Editing a minibinder against peptidoglycan recognition protein 1-like

The target was peptidoglycan recognition protein 1-like from Macrosteles quadrilineatus.

Target sequence: MEDLRFVTRQQWRAQPSSFVPTMNPPAKMIMFGFPQQQYAPKGKPWLGSRPSYESAVSEIKFIQKMDLKKYPDIKYNFLIAPDGIVFEGRGWDKVPTLPSKYRIFSHLSYYIMFIGDFINEPPGDEYYIARNQLLQFGVRHNYLCKRFLLYTLNSNIKSPNEAYDFNKRSLTGSKF

Starting binder: MDLEKMDMETLAILLGLYFREYGVNYEATYKDNIVRVFDENGKQIAIFYKPKDLRKYIIDFLKANQ

Predicted complex (target, then binder):
């Protein structure tokens, strides 16, 4: 809770957004995913073990740049980087852009993405700890329903009904 | 909300949202165009291969919980 490492749009120098619809809290769902392939379009692999803060900022700026070609802002409400650093995307007050097939749920969801290279190894525990801290903050501040649905994209093990109970331990992140 | 236009995965997400809304501790899962429902103990209590059958389950669930 008090140890959440959070980087605001101002801190990473996000581009200004165009109009994005305002979220009407509380949201009922978390759409969560991590790509098999990270954004590494310039042949500069983003290594999962020890990327610098500067490399994380560069990756997030690149993601926003690509998303701005089609959308009013980076698609995600939050992005989680190595060392459990949470970056503000659209934040708590704006509706995300979900993938087109899920877009009917955009107005009741927050969209969270892990960034990193997970081809050869799953995300480390620090990602899941940061995610859980972010979600606890969301519930405590009434951004997110106490009984929200956690839906995981691009997972070998999917449970659209996976509820995050604050009493549950998800520390290993080894769930499938 | 038009259930008739939703595919299996979208229906599974919607069912999961309804389980949360009504405080039912079931889990709906989706994989390879199959939806499964598990009770609070992790026991599979339903399986769906076609959207028509899953839509009926959702409608019946809503009727039972209104």
């Amino acid at each position: 809770m008090e140890d959440l490492r959070f980087v605001t749009r101002q801190q990473w120098r996000a581009q200004p957004s165009s109009f994005v619809p305002t979220m009407n809290p509380p949201a009922k769902m978390i759409m969560f995913g991590f790509p098999q392939q990270q954004y590494a379009p310039k042949g500069k692999p983003w290594l999962g073990s020890r990327p610098s803060y500067e490399s994380a900022v560069s990756e997030i700026k690149f993601i926003q740049k690509m998303d701005l070609k089609k959308y009013p802002d980076i698609k995600y409400n939050f992005l989680i980087a190595p060392d459990g650093i949470v970056f503000e995307g659209r934040g708590w007050d704006k509706v995300p852009t979900l993938p087109s097939k899920y877009r009917i749920f955009s107005h009741l969801s927050y969209y969270i993405m892990f960034i990193g290279d997970f081809i050869n190894e799953p995300p480390g525990d620090e990602y899941y700890i940061a995610r859980n801290q972010l979600l606890q903050f969301g519930v405590r501040h009434n951004y997110l329903c106490k009984r929200f649905l956690l839906y995981t994209l691009n997972s070998n093990i999917k449970s659209p009904n996976e509820a995050y109970d604050f009493n549950k331990r998800s520390l290993t992140g080894s769930k499938f | 909300m038009d259930l008739e236009k939703m595919d299996m995965e979208t229906l599974a997400i919607l069912l999961g949202l309804y389980f949360r809304e009504y405080g039912v501790n079931y889990e709906a899962t989706y994989k390879d165009n199959i939806v499964r429902v598990f009770d609070e103990n992790g026991k599979q209590i339903a399986i769906f291969y076609k959207p028509k059958d899953l839509r009926k389950y959702i409608i019946d669930f809503l009727k039972a919980n209104q």

Every structure and outcome here was computed, and none was measured in a laboratory.

The first step combined F19S and T29V. The binder's Phe19, in helix 1, grazed target Asn161, and Thr29, in strand 1, grazed target Ser159 and Pro160. Per the model, the pair probably enhanced recognition, and it became the baseline. The pose shifted, Ser19 made no steady contact, and Val29 packed against target Pro160 and Tyr164. Swapping a hydroxyl for a methyl plausibly suited those rings, though neither edit was tested alone.

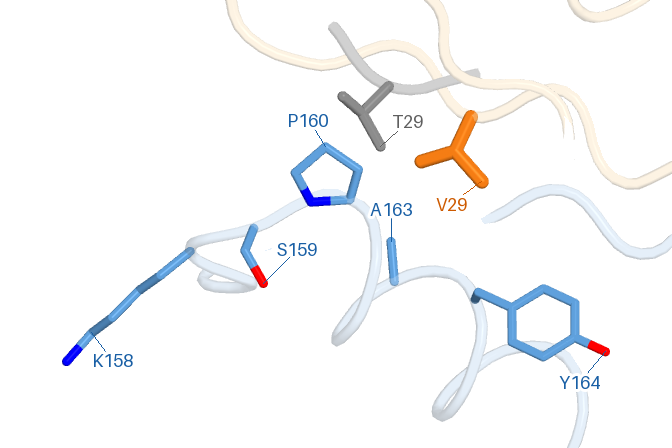
T29V near target Pro160 and Tyr164, with the old side chain gray, the new one orange and target residues blue. Throughout, dashed lines are the polar contacts of just the one model drawn; only those that persist from model to model count as bonds in the text.

Next came I13Y, R20Y, F38L and N41D. In helix 1, Ile13 sat against target Met29, Tyr102, Phe105 and Tyr151, while Arg20 lay along target residues 147 to 149, hydrogen-bonding to the Phe148 backbone. Phe38, in strand 2, rested on target Tyr164, which loop residue Asn41 brushed. Introduced into the baseline, these edits produced a large predicted loss in binding. No reliable pose emerged. Tyrosine may have crowded Ile13's site, but any of the four could have contributed.

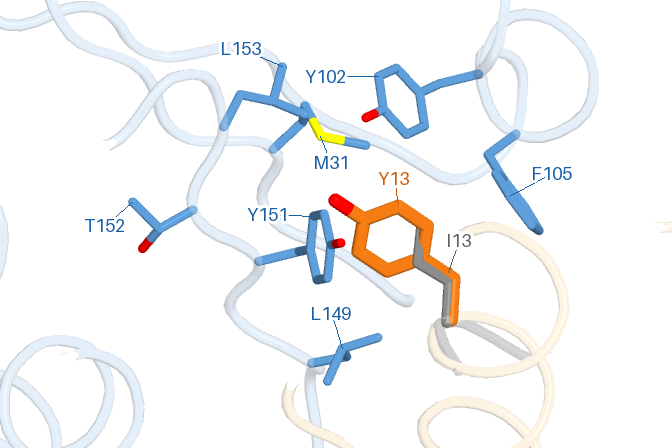
I13Y laid onto the baseline pose, among target Tyr102, Phe105 and Tyr151.

D7L and E27R replaced two acids: loop residue Asp7, salt-bridged to target Lys101, and strand 1's Glu27, which touched target Tyr164 and paired with target Lys168. The edits made predicted binding much weaker. The model could not place this binder with confidence. Removing two salt bridges while putting arginine near a lysine was a plausible cause.

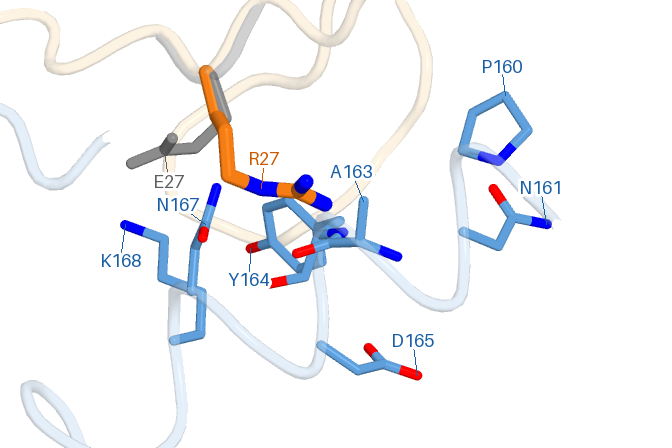
E27R laid onto the baseline pose, near target Tyr164 and Lys168.

R20K and F38L revisited the arginine beside target Phe148 and the ring on target Tyr164. The binder bearing them was predicted to underperform the baseline. Both replacements still packed against the same partners, but the pose shifted, and Lys20's backbone hydrogen bond involved target Arg147 instead of Phe148. Keeping charge and hydrophobicity was apparently insufficient, so side-chain shape may have mattered.

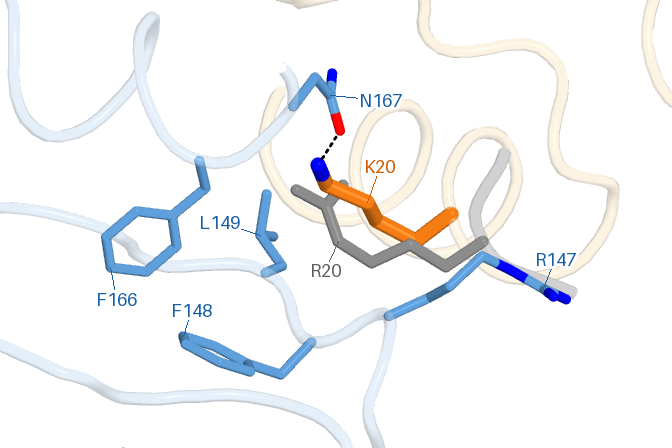
R20K beside target Arg147, Phe148 and Leu149.

The following step brought T10P, D39F, E40T and G42V. Thr10, in helix 1, touched target Phe105. In a binder loop, Asp39 and Glu40 skimmed target Tyr164, and Gly42 made a backbone hydrogen bond with it. The variant's predicted affinity sank below the baseline. Pro10 still reached Phe105, but none of the new loop residues held a steady contact. Valine may have disfavored a turn that glycine allowed, and proline may have strained the helix.

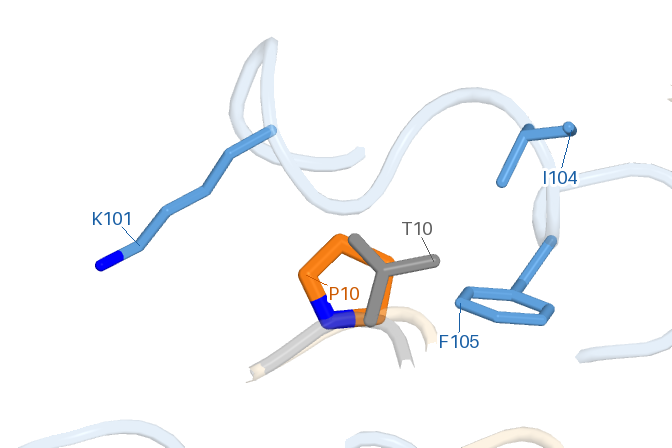
T10P near target Lys101, Ile104 and Phe105.

D7N and N25D edited two loop residues, Asp7 with its salt bridge to target Lys101, and Asn25, hydrogen-bonded to target Arg147. With these, predicted binding improved, and both entered the baseline. Asn7 had no steady partner, while Asp25 formed a salt bridge with Arg147. That trade might have helped, but the edits were not separated. Asp7's salt bridge was evidently dispensable here.

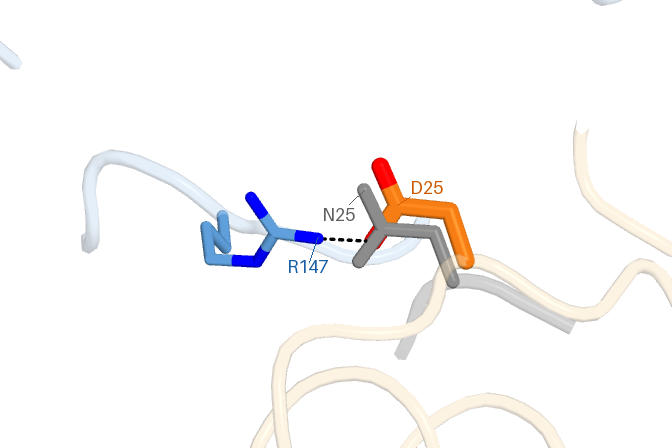
N25D beside target Arg147.

I13V, L17W, R20D and K31M followed. Ile13 occupied its largely aromatic site, and Leu17, a helical turn along, touched target Lys28, Phe105 and Leu149. Arg20 bonded to the target's Phe148 backbone, and Lys31, in strand 1, bonded to the target's Ile157 backbone and touched Pro160. Per the model, the set probably impaired recognition severely. No dependable pose remained to inspect. Changing size or charge at three contacts on one helical face may have spoiled its fit.

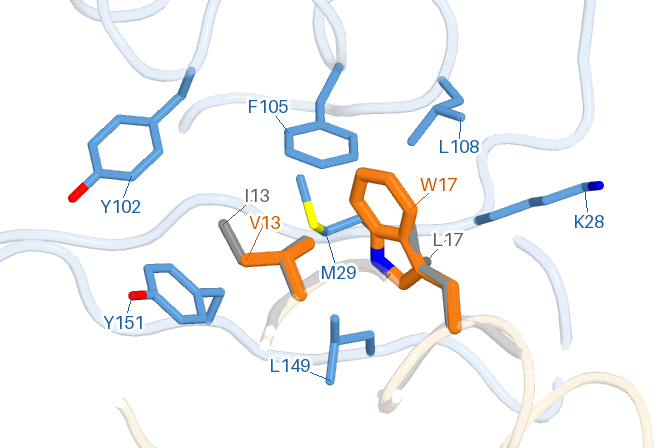
L17W and I13V laid onto the baseline pose, near target Met29, Phe105 and Leu149.

Then came I13L and G23P. Ile13 touched target Met29 and three aromatic rings, and loop residue Gly23 made a backbone hydrogen bond to target Arg147. In the baseline, the pair produced a steep loss in computed binding. Leu13 kept the rings but lost Met29, Pro23 had no steady contact, and Arg20 lost its bond to the target's Phe148 backbone. Leucine's different branching or proline's rigid backbone could each have been responsible.

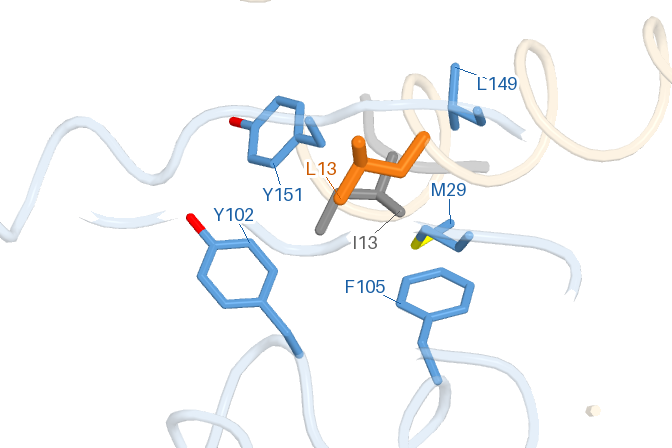
I13L among target Met29, Tyr102, Phe105 and Tyr151.

Another step combined T10Q, L14A, V24I and Y30F. Thr10 and Leu14, in helix 1, both rested on target Phe105. Loop residue Val24 barely reached target Arg147, as strand 1's Tyr30 did target Tyr151. The edits made predicted binding stronger, and all four were carried forward. Gln10 hydrogen-bonded to the target's Lys101 backbone and packed against Ile104 and Phe105, while Ala14, Ile24 and Phe30 made only glancing contact. The binder's Met6 also gained target Ile104 and Phe105, and Leu17 gained target Leu108. Glutamine's reach and the room left by alanine may have seated the helix better, although no edit was isolated.

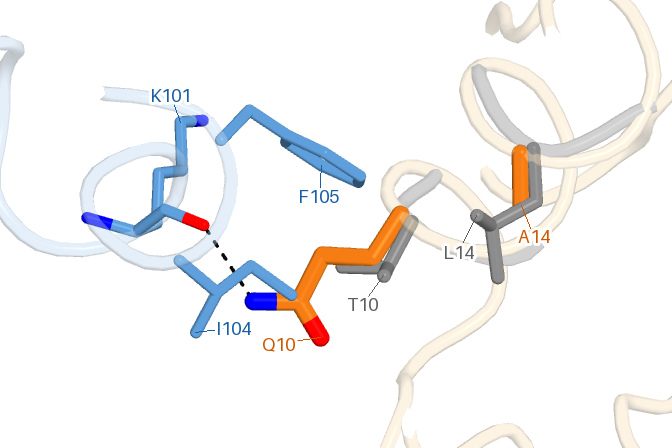
T10Q and L14A near target Lys101, Ile104 and Phe105.

D25N and V29T restored two starting residues, replacing the aspartate paired with target Arg147 and the valine on target Pro160. This binder was predicted to perform like the baseline, which was retained. Asn25 only brushed Arg147, while Thr29 still packed on Pro160. Neither the salt bridge nor the extra methyl seemed essential in this background, which cautioned against crediting them with the earlier gains.

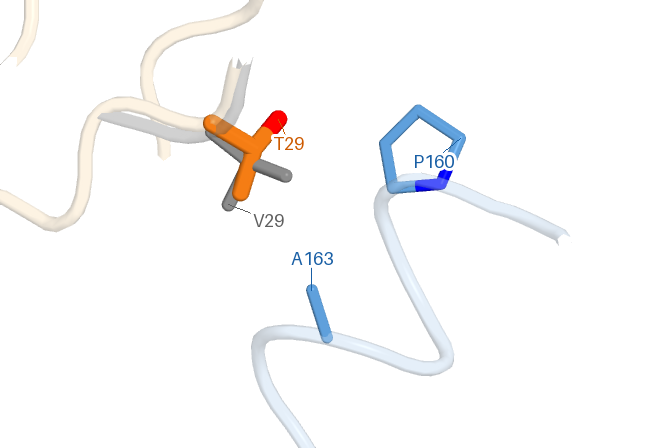
V29T near target Pro160 and Ala163.

V29T was then paired with R36E. Val29 and strand 2's Arg36 both leaned on target Pro160. The variant's modelled affinity fell below the baseline. The pose shifted, neither new residue kept steady contact, and Lys31 lost its bond to the target's Ile157 backbone. Since Thr29 had just been tolerated, suspicion fell on the shorter, oppositely charged Glu36, or on the combination.

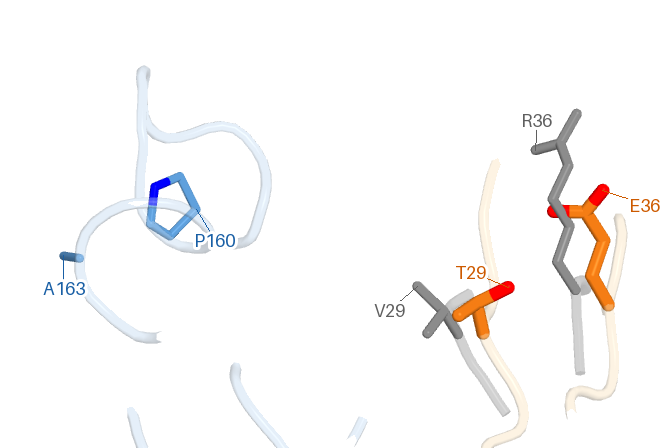
V29T and R36E near target Pro160 and Ala163.

E9H and R20Y edited opposite ends of helix 1. Glu9 formed a salt bridge with target Lys101 and hydrogen bonds with target Tyr102 and Tyr151, while Arg20 held the target's Phe148 backbone. Here predicted binding suffered badly. The model found no convincing pose. Both replacements were rings, probably ill suited to reproducing the polar contacts of these flexible, charged side chains.

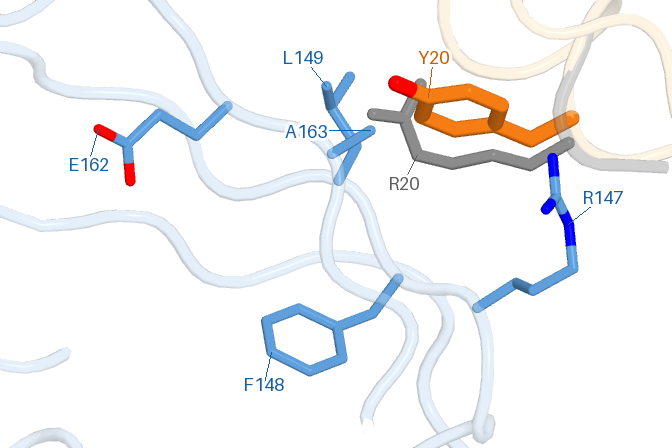
R20Y near target Arg147, Phe148 and Leu149.

E9K came with I24F, D25E and N41F. Glu9 engaged target Lys101 and the two tyrosines. In the binder's loops, Ile24 brushed target Arg147, Asp25 paired with it, and Asn41 brushed target Tyr164. By the model's account, recognition was probably greatly impaired. Lys9 lost both hydrogen bonds and put positive charge beside Lys101. Glu25 kept the salt bridge and both phenylalanines stayed peripheral, making the charge reversal the likeliest cause.

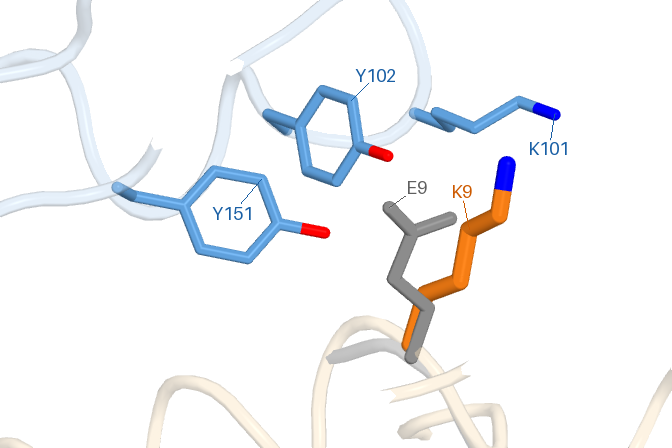
E9K near target Lys101, Tyr102 and Tyr151.

E9L and L17D replaced Glu9, with its three polar partners, and Leu17, which lay against target Lys28, Phe105, Leu108 and Leu149. Added to the baseline, they produced a large loss in expected binding. No trustworthy pose resulted. Leucine could not make Glu9's bonds, and aspartate brought charge to a mostly hydrophobic patch, so either edit might have sufficed.

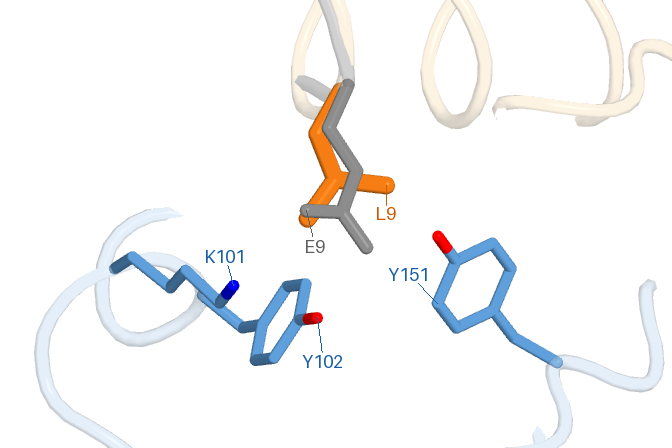
E9L laid onto the baseline pose, near target Lys101, Tyr102 and Tyr151.

G16S, E27S, V29T and F38Y came next. Gly16, in helix 1, grazed target Leu149. From the strands, Glu27 touched target Tyr164, Val29 touched target Pro160, and Phe38 touched both, along with target Asn161. The edits made predicted binding far weaker. Ser16 packed on Leu149, but all three strand positions lost steady contact, and Arg20 lost target Phe148. Serine may have crowded the helix, or the strand edits may have loosened the sheet's hold.

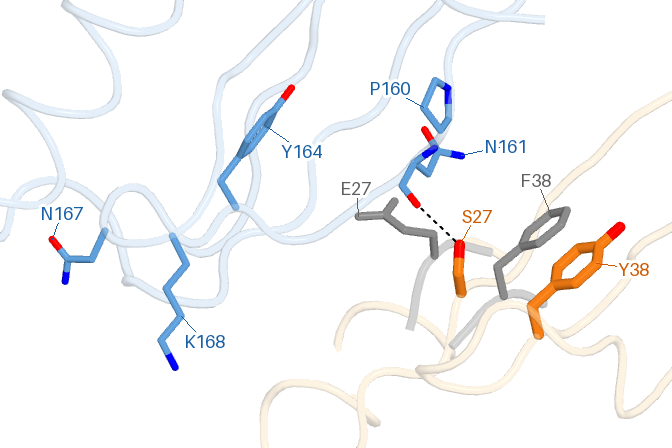
F38Y and E27S near target Pro160, Asn161 and Tyr164.

The best design carried D7N, T10Q, L14A, F19S, V24I, N25D, T29V and Y30F. It had a confidently modelled interface and was predicted to bind far better than the start.

Final binder: MDLEKMNMEQLAIALGLYSREYGIDYEAVFKDNIVRVFDENGKQIAIFYKPKDLRKYIIDFLKANQ

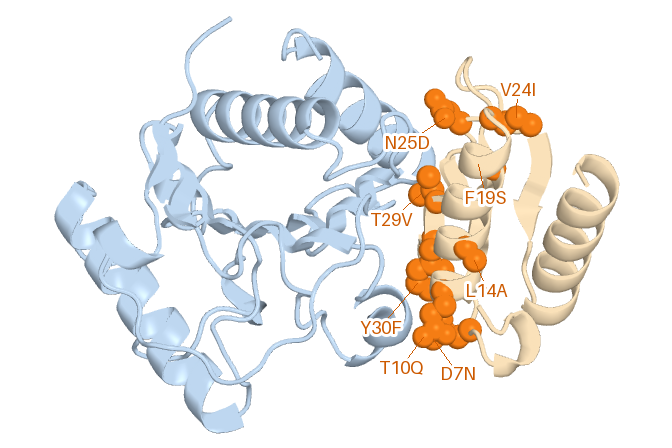
The whole final complex, with the target pale blue, the binder pale orange and side chains that differ from the start as orange spheres.

The predictions favored a binder that covered two target surfaces. On the first, helix 1 supplied an acid, Glu9, for target Lys101, Tyr102 and Tyr151, and the aliphatic Ile13 and Leu17 for the hydrophobic patch around target Phe105. A long polar Gln10 and small Ala14 suited its edge, while Arg20 and Gly23 held the target's Arg147 to Leu149 stretch. On the second, Phe38, Arg36, Lys31 and Glu27 packed around target Pro160 and Tyr164, with Gly42 adding a backbone hydrogen bond. Position 25 accepted aspartate or asparagine, and position 29 could take valine or threonine, at least in that pairing.

The predictions argued against putting positive charge near target Lys101 or Lys168, placing an acid in the hydrophobic patch, or replacing the binder's glycines. Every variant that changed Glu9, Ile13, Leu17, Arg20 or Phe38 lost predicted binding, even with conservative substitutions, though always alongside other edits.